# Designing a minibinder against a LysM domain-containing protein

The target is a LysM domain-containing protein from Bacillaceae.

Target sequence: MLGLVLFAGAAAAEKHYEVQSGDNVYRISQNYQVDVNAIIAANPSLSDPTYIKPGQTIKIPDESGTSFTVTAYTAGPESTGKEPGDPAYGITASGKVVEEGRTVACPQSLPFGTKIHIPKLDETYVCEDRGSAITNGHLDIYMEDLDDALEFGVQELQAKVWTY

Starting binder sequence: GEREARERRARERKEVLKFVDEFVKAFRDGASDEVLERIFKRFLQFLMSIPKEDQYMANRLFSYEVAKRVNEVRAERGEPPGEGDNRYGLQ

Predicted structure:
């Protein structure tokens, strides 16, 4: 069985749903056939996705995904203060070794393993890292080369989010 | 010139540290994730407003200082460092 769940695409446009008594984000995700983490990503003001109130409005993302502010980091001392040879050099919060084109630091609201595709970059990242400055609506992508990170700067980019 | 760039970066540094102070104070005061996210969004708008060549290092300063000072607050409370903050050399 494929581990990817795709939402139904026909006539799918960004929608806003008013929470009813007894709702939770998982049930809403199933009703709209949209990945639960895509809904979480589309609603950065949600502190706790297990606690939503009747009357609250939830954004349901469409095929274009969700906008994130995207920055870059490197493993070197210019980003981390670590040198090669230091304990945990190049090791993410999830215990993985950093890899360009895969590693992204994500907000706590997006579990490790969440897939993040950024069409403009033509890359699919995996939430493998964290940081206290990485809040909802922010992604920090790993880059091996400092000059690439400097050139990247800060960008607002659309991203598609899913889990297996 | 060189003097103008130094003065610009000094002003940018002051602004970054003001955002750090605001974020850390909110964190210390037990602010919700929504409040922290709003402070961060204002910081990111500031980052996009400065020259591209300054953006990476300004963001690095913010990220380092936030992680450092938030973890000082956690330590005062007997809490472990935040996940991923060890990548800032703060252990």
């Amino acid at each position: 069985m494929l581990g990817l769940v795709l939402f139904a695409g026909a006539a799918a446009a960004e929608k806003h749903y008013e929470v009813q008594s007894g709702d939770n984000v998982y049930r809403i995700s199933q009703n709209y056939q949209v990945d639960v983490n895509a809904i979480i990503a589309a609603n950065p003001s949600l502190s706790d996705p297990t606690y939503i109130k009747p009357g609250q409005t939830i954004k349901i993302p469409d095929e274009s995904g969700t906008s994130f502010t995207v920055t870059a980091y490197t493993a070197g001392p210019e980003s981390t203060g670590k040198e090669p040879g230091d304990p945990a050099y190049g090791i993410t919060a999830s215990g993985k070794v950093v890899e360009e084109g895969r590693t992204v630091a994500c907000p706590q609201s997006l579990p490790f393993g969440t897939k993040i595709h950024i069409p403009k970059l033509d890359e699919t990242y995996v939430c493998e890292d964290r940081g206290s400055a990485i809040t909802n609506g922010h992604l920090d992508i790993y880059m091996e080369d400092l000059d690439d990170a400097l050139e990247f700067g800060v960008q607002e980019l659309q991203a598609k989010v899913w889990t297996y | 010139g060189e003097r103008e760039a130094r003065e610009r970066r000094a002003r940018e540094r002051k602004e970054v540290l003001k955002f750090v102070d605001e974020f850390v104070k909110a964190f210390r005061d037990g602010a919700s994730d929504e409040v922290l996210e709003r402070i961060f969004k204002r910081f990111l708008q500031f980052l996009m407003s400065i020259p591209k060549e300054d953006q990476y290092m300004a963001n690095r300063l913010f990220s380092y200082e936030v992680a450092k000072r938030v973890n000082e607050v956690r330590a005062e409370r007997g809490e472990p460092p935040g996940e991923g903050d060890n990548r800032y050399g703060l252990q």

Every structure and binding outcome here comes from a model, and none has been measured.

1. What does L47->Q do to the starting binder, our first template? It is predicted to weaken binding greatly, and the template stays. L47, in the binder's second helix, rests against the target's V154, whereas the glutamine variant cannot be placed reliably on the target. A polar amide is probably a poor partner for this hydrophobic spot.

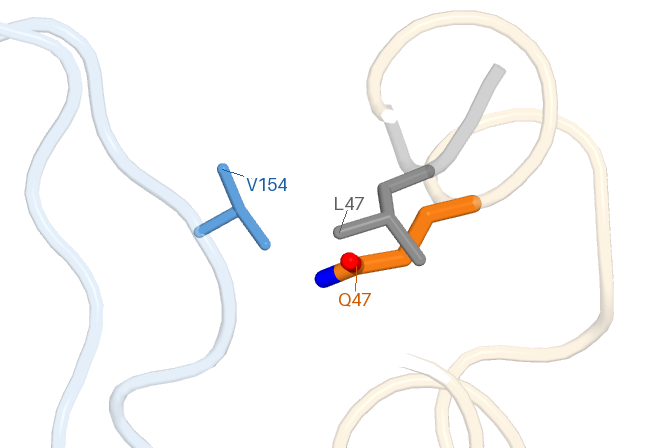
L47->Q beside the target's V154, with the old side chain gray, the new one orange and target residues blue. The close-ups each come from a single predicted structure, whose polar contacts are dashed; a bond that most other predictions lack is treated as absent in the text.

2. How do Y88->T and G89->R fare together in the binder's C-terminal loop? The pair ranks higher and becomes the template. Y88 grazes the target's S79 and T80, and T88 grazes only S79. G89's backbone hydrogen bond to the target's T80 gives way to light contact between R89 and the target's P77, S79, T80 and G81, while the binder's E37 gains contact with the target's P44. These changes do not clearly explain the gain, and neither edit can be credited alone.

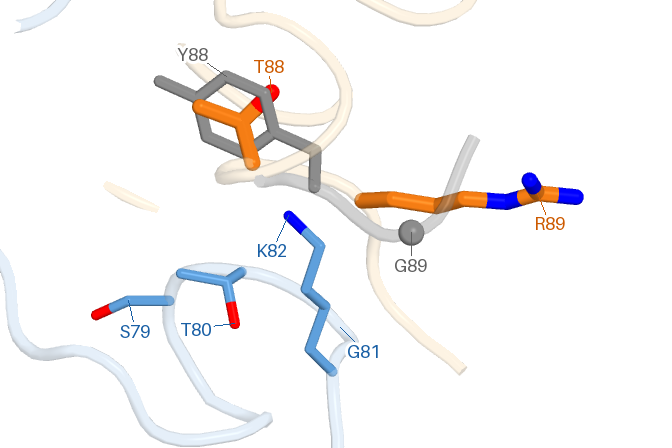
Y88->T and G89->R with the target's S79, T80, G81 and K82.

3. What happens with M48->L in the second helix? The edit is predicted to strengthen binding and is carried forward. Methionine lies against the target's V154 and E156, while leucine only brushes V154. Contact therefore does not explain the improvement, though leucine's less flexible side chain may cost less to hold in place.

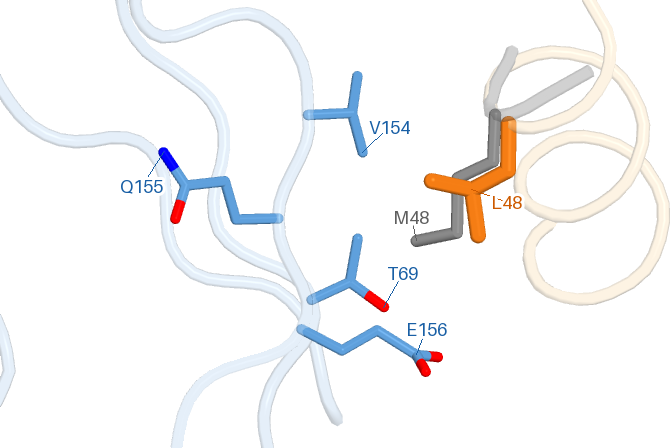
M48->L with the target's T69, V154, Q155 and E156.

4. How does the third helix respond to F62->L with S63->N? This variant ranks lower and is set aside. The binder's F62 sits against the target's A133, which L62 scarcely reaches. N63 makes fuller contact with A133 than serine does, and the binder's L48 picks up the target's E156. An amide may be a poor substitute for a ring over alanine's methyl group, but the edits are not tested separately.

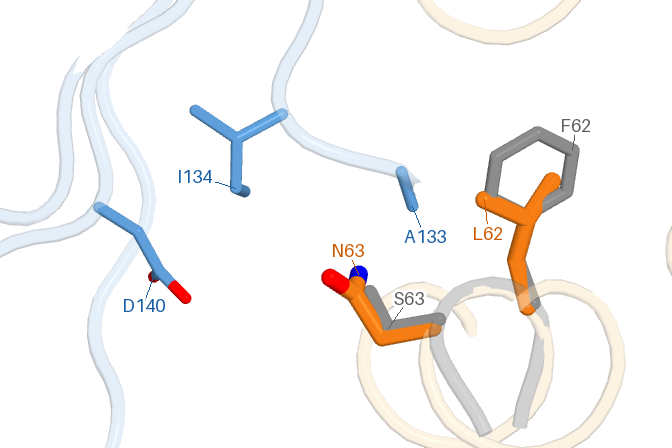
F62->L and S63->N near the target's A133, I134 and D140.

5. What follows from L48->I? Predicted binding weakens sharply, so leucine stays. A faint contact with the target's V154 becomes a faint one with E156, and the binder's R60 loses contact with the target's Y73. Unlike leucine and methionine, isoleucine branches right beside the backbone, which may disturb the helix or its seating.

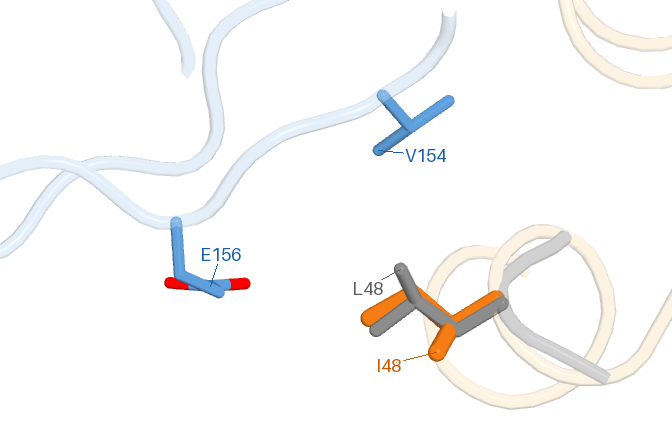
L48->I with the target's V154 and E156.

6. Where does F40->V, in the second helix, leave the design? It ranks higher and becomes the template. Phenylalanine lies against the target's T69 and H138, whereas valine meets T135. The binder's L44 now reaches the target's H138, L48 reaches E156, and R89 forms a backbone hydrogen bond with T80. The binder's F23 and E34 lose contact with the target's T135 and S45, respectively. The smaller side chain plausibly lets the helix settle more comfortably.

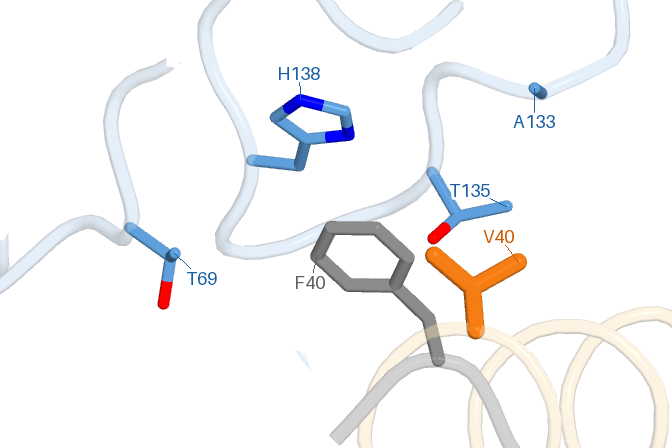
F40->V among the target's T69, A133, T135 and H138.

7. What is the effect of K52->E with R74->K, both in the third helix? Together they are predicted to weaken binding greatly, and both are dropped. In the template, K52 hydrogen-bonds to the backbone of the target's E151, and R74 to the target's S132. The variant has no dependable bound structure. Glutamate puts negative charge near the acidic E151, and lysine lacks arginine's broad hydrogen-bonding tip, so either could be responsible.

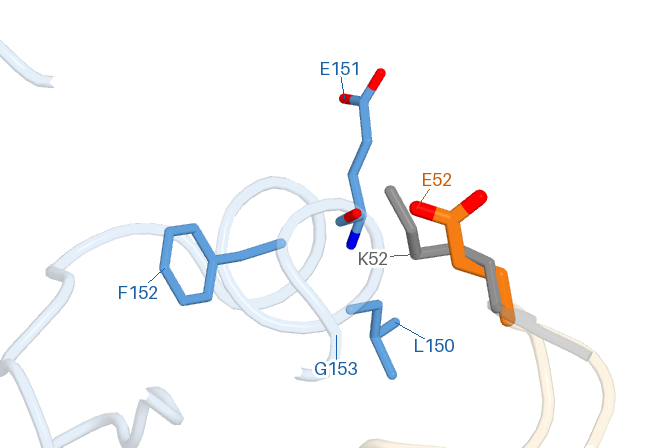
K52->E beside the target's L150, E151, F152 and G153.

8. How does E37->L in the second helix combine with D85->L in the C-terminal loop? The pair ranks far lower, leaving the template unchanged. E37 lies against the target's N136, and D85 hydrogen-bonds to both the backbone and side chain of the target's S132. The variant's position on the target is uncertain. Leucine's side chain cannot make those bonds, a likely cost, although the edit at 37 may also contribute.

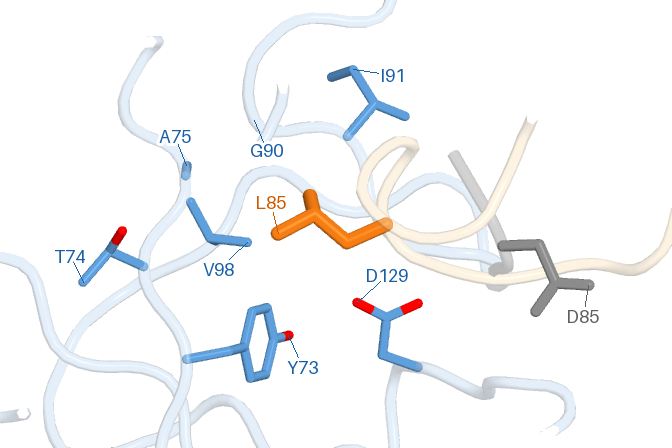
D85->L, with the variant laid onto the earlier design's pose, near the target's Y73, T74, A75 and D129.

9. What about E37->D alone? Predicted binding is essentially unchanged, and the template keeps glutamate. Aspartate preserves the contact with the target's N136 and adds a hydrogen bond to it. That bond may merely replace one with water, and either acid appears to suit the position.

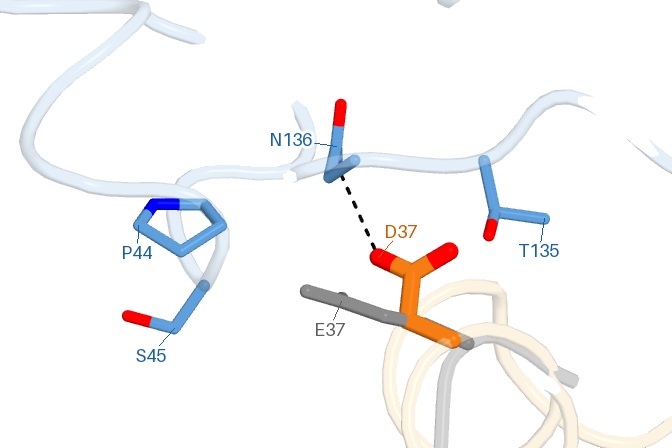
E37->D with the target's P44, S45, T135 and N136.

10. What does E34->M do near the start of the second helix? It ranks lower and is not kept. Glutamate hydrogen-bonds to the target's S47, while methionine only skims the target's S45. The binder's R87 gains a backbone hydrogen bond with the target's T80, evidently without compensating. This serine-bearing target loop seems to prefer a polar partner.

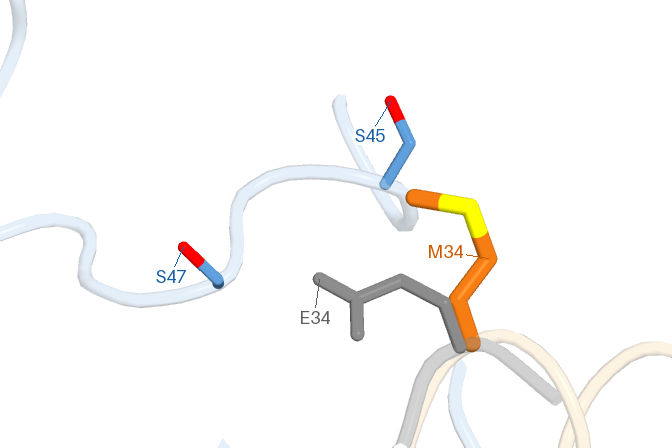
E34->M beside the target's S45 and S47.

11. How does Y56->S fare in the third helix? The model predicts much weaker binding, so tyrosine remains. Y56 nestles against the target's L146, A149 and L150 and hydrogen-bonds to its S79. With serine, no trustworthy complex emerges. Serine keeps a hydroxyl but is presumably too short to cover the hydrophobic patch or reach S79.

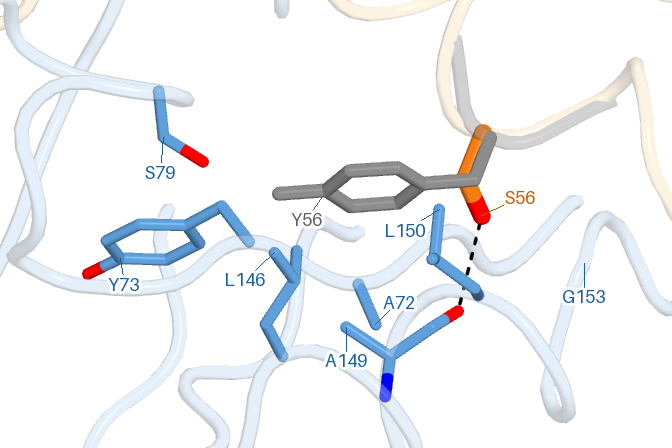
Y56->S with the target's S79, L146, A149, L150 and nearby residues.

12. What comes of D85->N? It ranks far lower and is discarded. Aspartate's bonds to the target's S132 vanish, and asparagine instead touches the target's Y73 and hydrogen-bonds to D140 and the R130 backbone. The binder's V66, R74 and E83 also lose their contacts with the target's A133, S132 and G131, respectively. Since the two side chains are similar in size, the carboxylate itself probably keeps this loop in position.

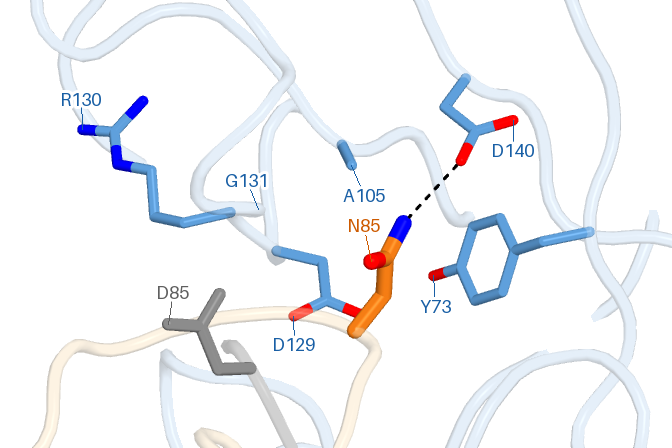
D85->N, with the old binder laid onto the new pose, near the target's Y73, R130 and D140.

13. What does R87->G do in the same loop? It is predicted to weaken binding severely, and arginine stays. R87 forms salt bridges with the target's D129 and D140, lies against Y73 and hydrogen-bonds to the R130 backbone. Glycine merely brushes the target's S79 and T80. The binder's E83 and R89 lose their backbone bonds to the target too, though K52 gains contact with the target's E151. Arginine's positive charge likely anchors the loop in this acidic site.

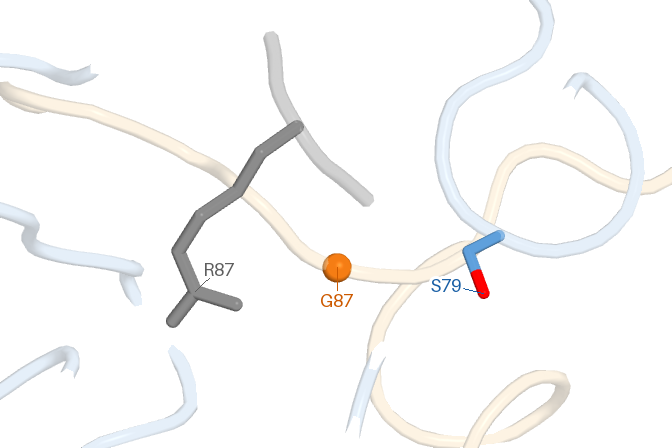
R87->G, with the old binder laid onto the new pose, beside the target's S79.

14. How do D33->S in the second helix and R60->N in the third compare with the template? They rank lower, and neither is adopted. Position 33 grazes the target's S47 either way. R60 lies against the target's Y73 and forms a salt bridge with D140, while N60 instead hydrogen-bonds to the target's E78 backbone. The binder's R87 also loses its bridge to D140, and V66 leaves the target's A133, though D85 gains the target's G131. Lost charge pairing is the likelier cause, but the edits are not separated.

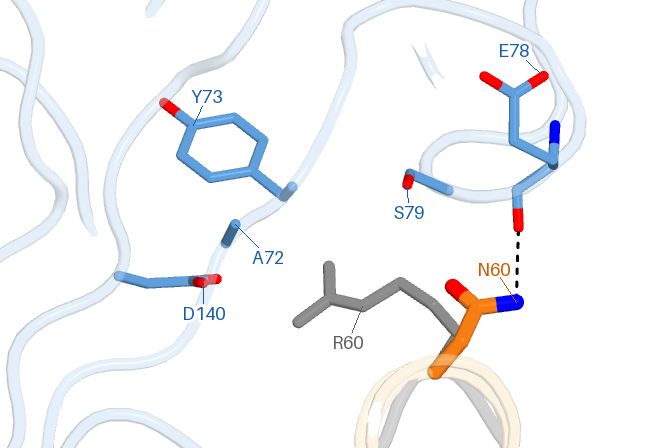
R60->N with the target's A72, Y73, E78, S79 and D140.

15. What results from V40->M with Q55->V? Predicted binding is far weaker, so the template holds. M40 keeps the contact with the target's T135 and adds A133. In the third helix, V55 still touches the target's G153 and V154 but loses glutamine's hydrogen bond to the V154 backbone. The binder's K52 gains a salt bridge with the target's E151. The missing hydrogen bond, extra bulk at 40, or both could explain the drop.

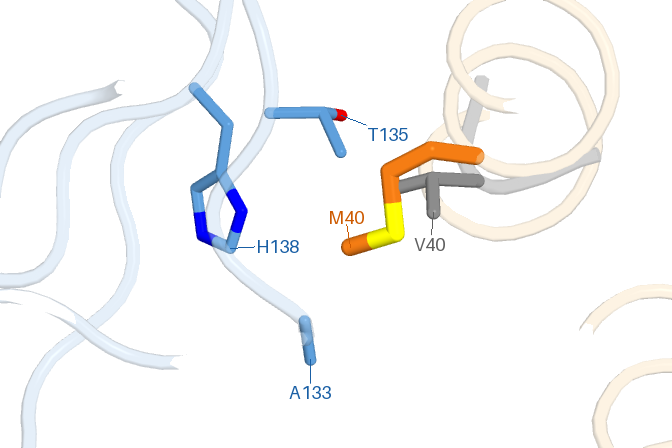
V40->M near the target's A133, T135 and H138.

16. What happens when L44->Q in the second helix joins R74->L in the third? The variant ranks far lower and is left behind. L44 rests on the target's T69 and H138, and R74 hydrogen-bonds to the target's S132, but the model cannot settle on a placement for the variant. One edit makes a hydrophobic contact polar and the other removes a hydrogen-bond donor, so the cause remains open.

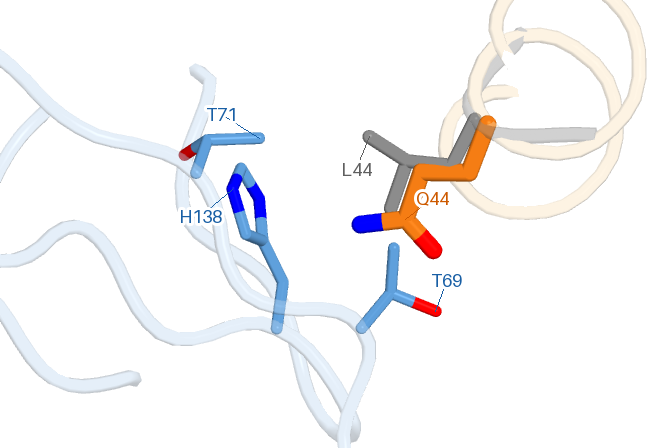
L44->Q, with the variant laid onto the earlier design's pose, near the target's T69, T71 and H138.

17. How does V40->Y fare? It is predicted to weaken binding greatly, so valine stays. Tyrosine trades contact with the target's T135 for contact and a hydrogen bond with H138. The binder's F23 and E34 regain the target's T135 and S45, as with phenylalanine at 40, while R60 loses the target's Y73 and E83 its bond to the target's G131. A bulky ring seems to shift the binder at a cost the new bond cannot repay.

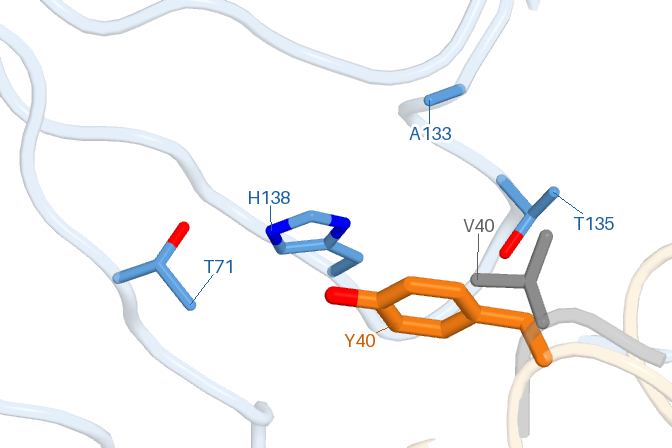
V40->Y among the target's T71, A133, T135 and H138.

The best design is the template from round 6, carrying F40->V, M48->L, Y88->T and G89->R. It ranks far higher than the starting binder, and its interface is predicted with confidence.

Final binder sequence: GEREARERRARERKEVLKFVDEFVKAFRDGASDEVLERIVKRFLQFLLSIPKEDQYMANRLFSYEVAKRVNEVRAERGEPPGEGDNRTRLQ

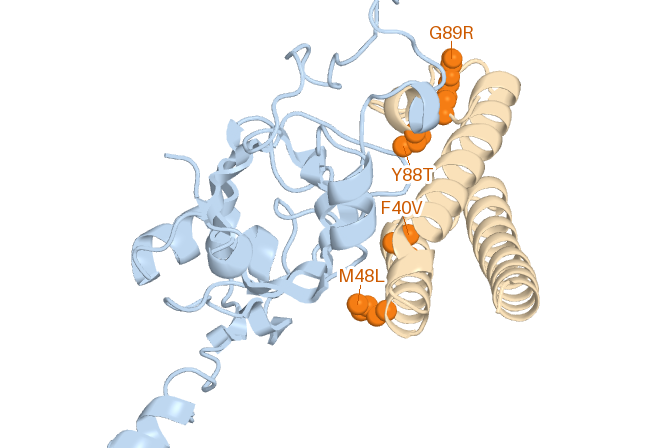
The final complex, with the target pale blue, the binder pale orange and side chains that differ from the start as orange spheres.

For hydrophobic contact with this target, the predictions favor the binder's Y56 against the target's L146, A149 and L150, and its L47 against V154. They prefer leucine at binder position 48 and a compact valine at 40, beside the target's T135. For polar contact, they favor the binder's R87 between the target's D129 and D140, D85 at the target's S132, and E34 at the target's S47. Either glutamate or aspartate serves at binder position 37.

Paired edits give more tentative support for the binder's nonpolar L44 and F62, its positively charged K52, R60 and R74, its hydrogen-bonding Q55, and the combination of T88 and R89. The predictions argue against an aromatic ring at binder position 40, glutamine at 47, isoleucine at 48, a small side chain at 56, and losing the charge at 85 or 87.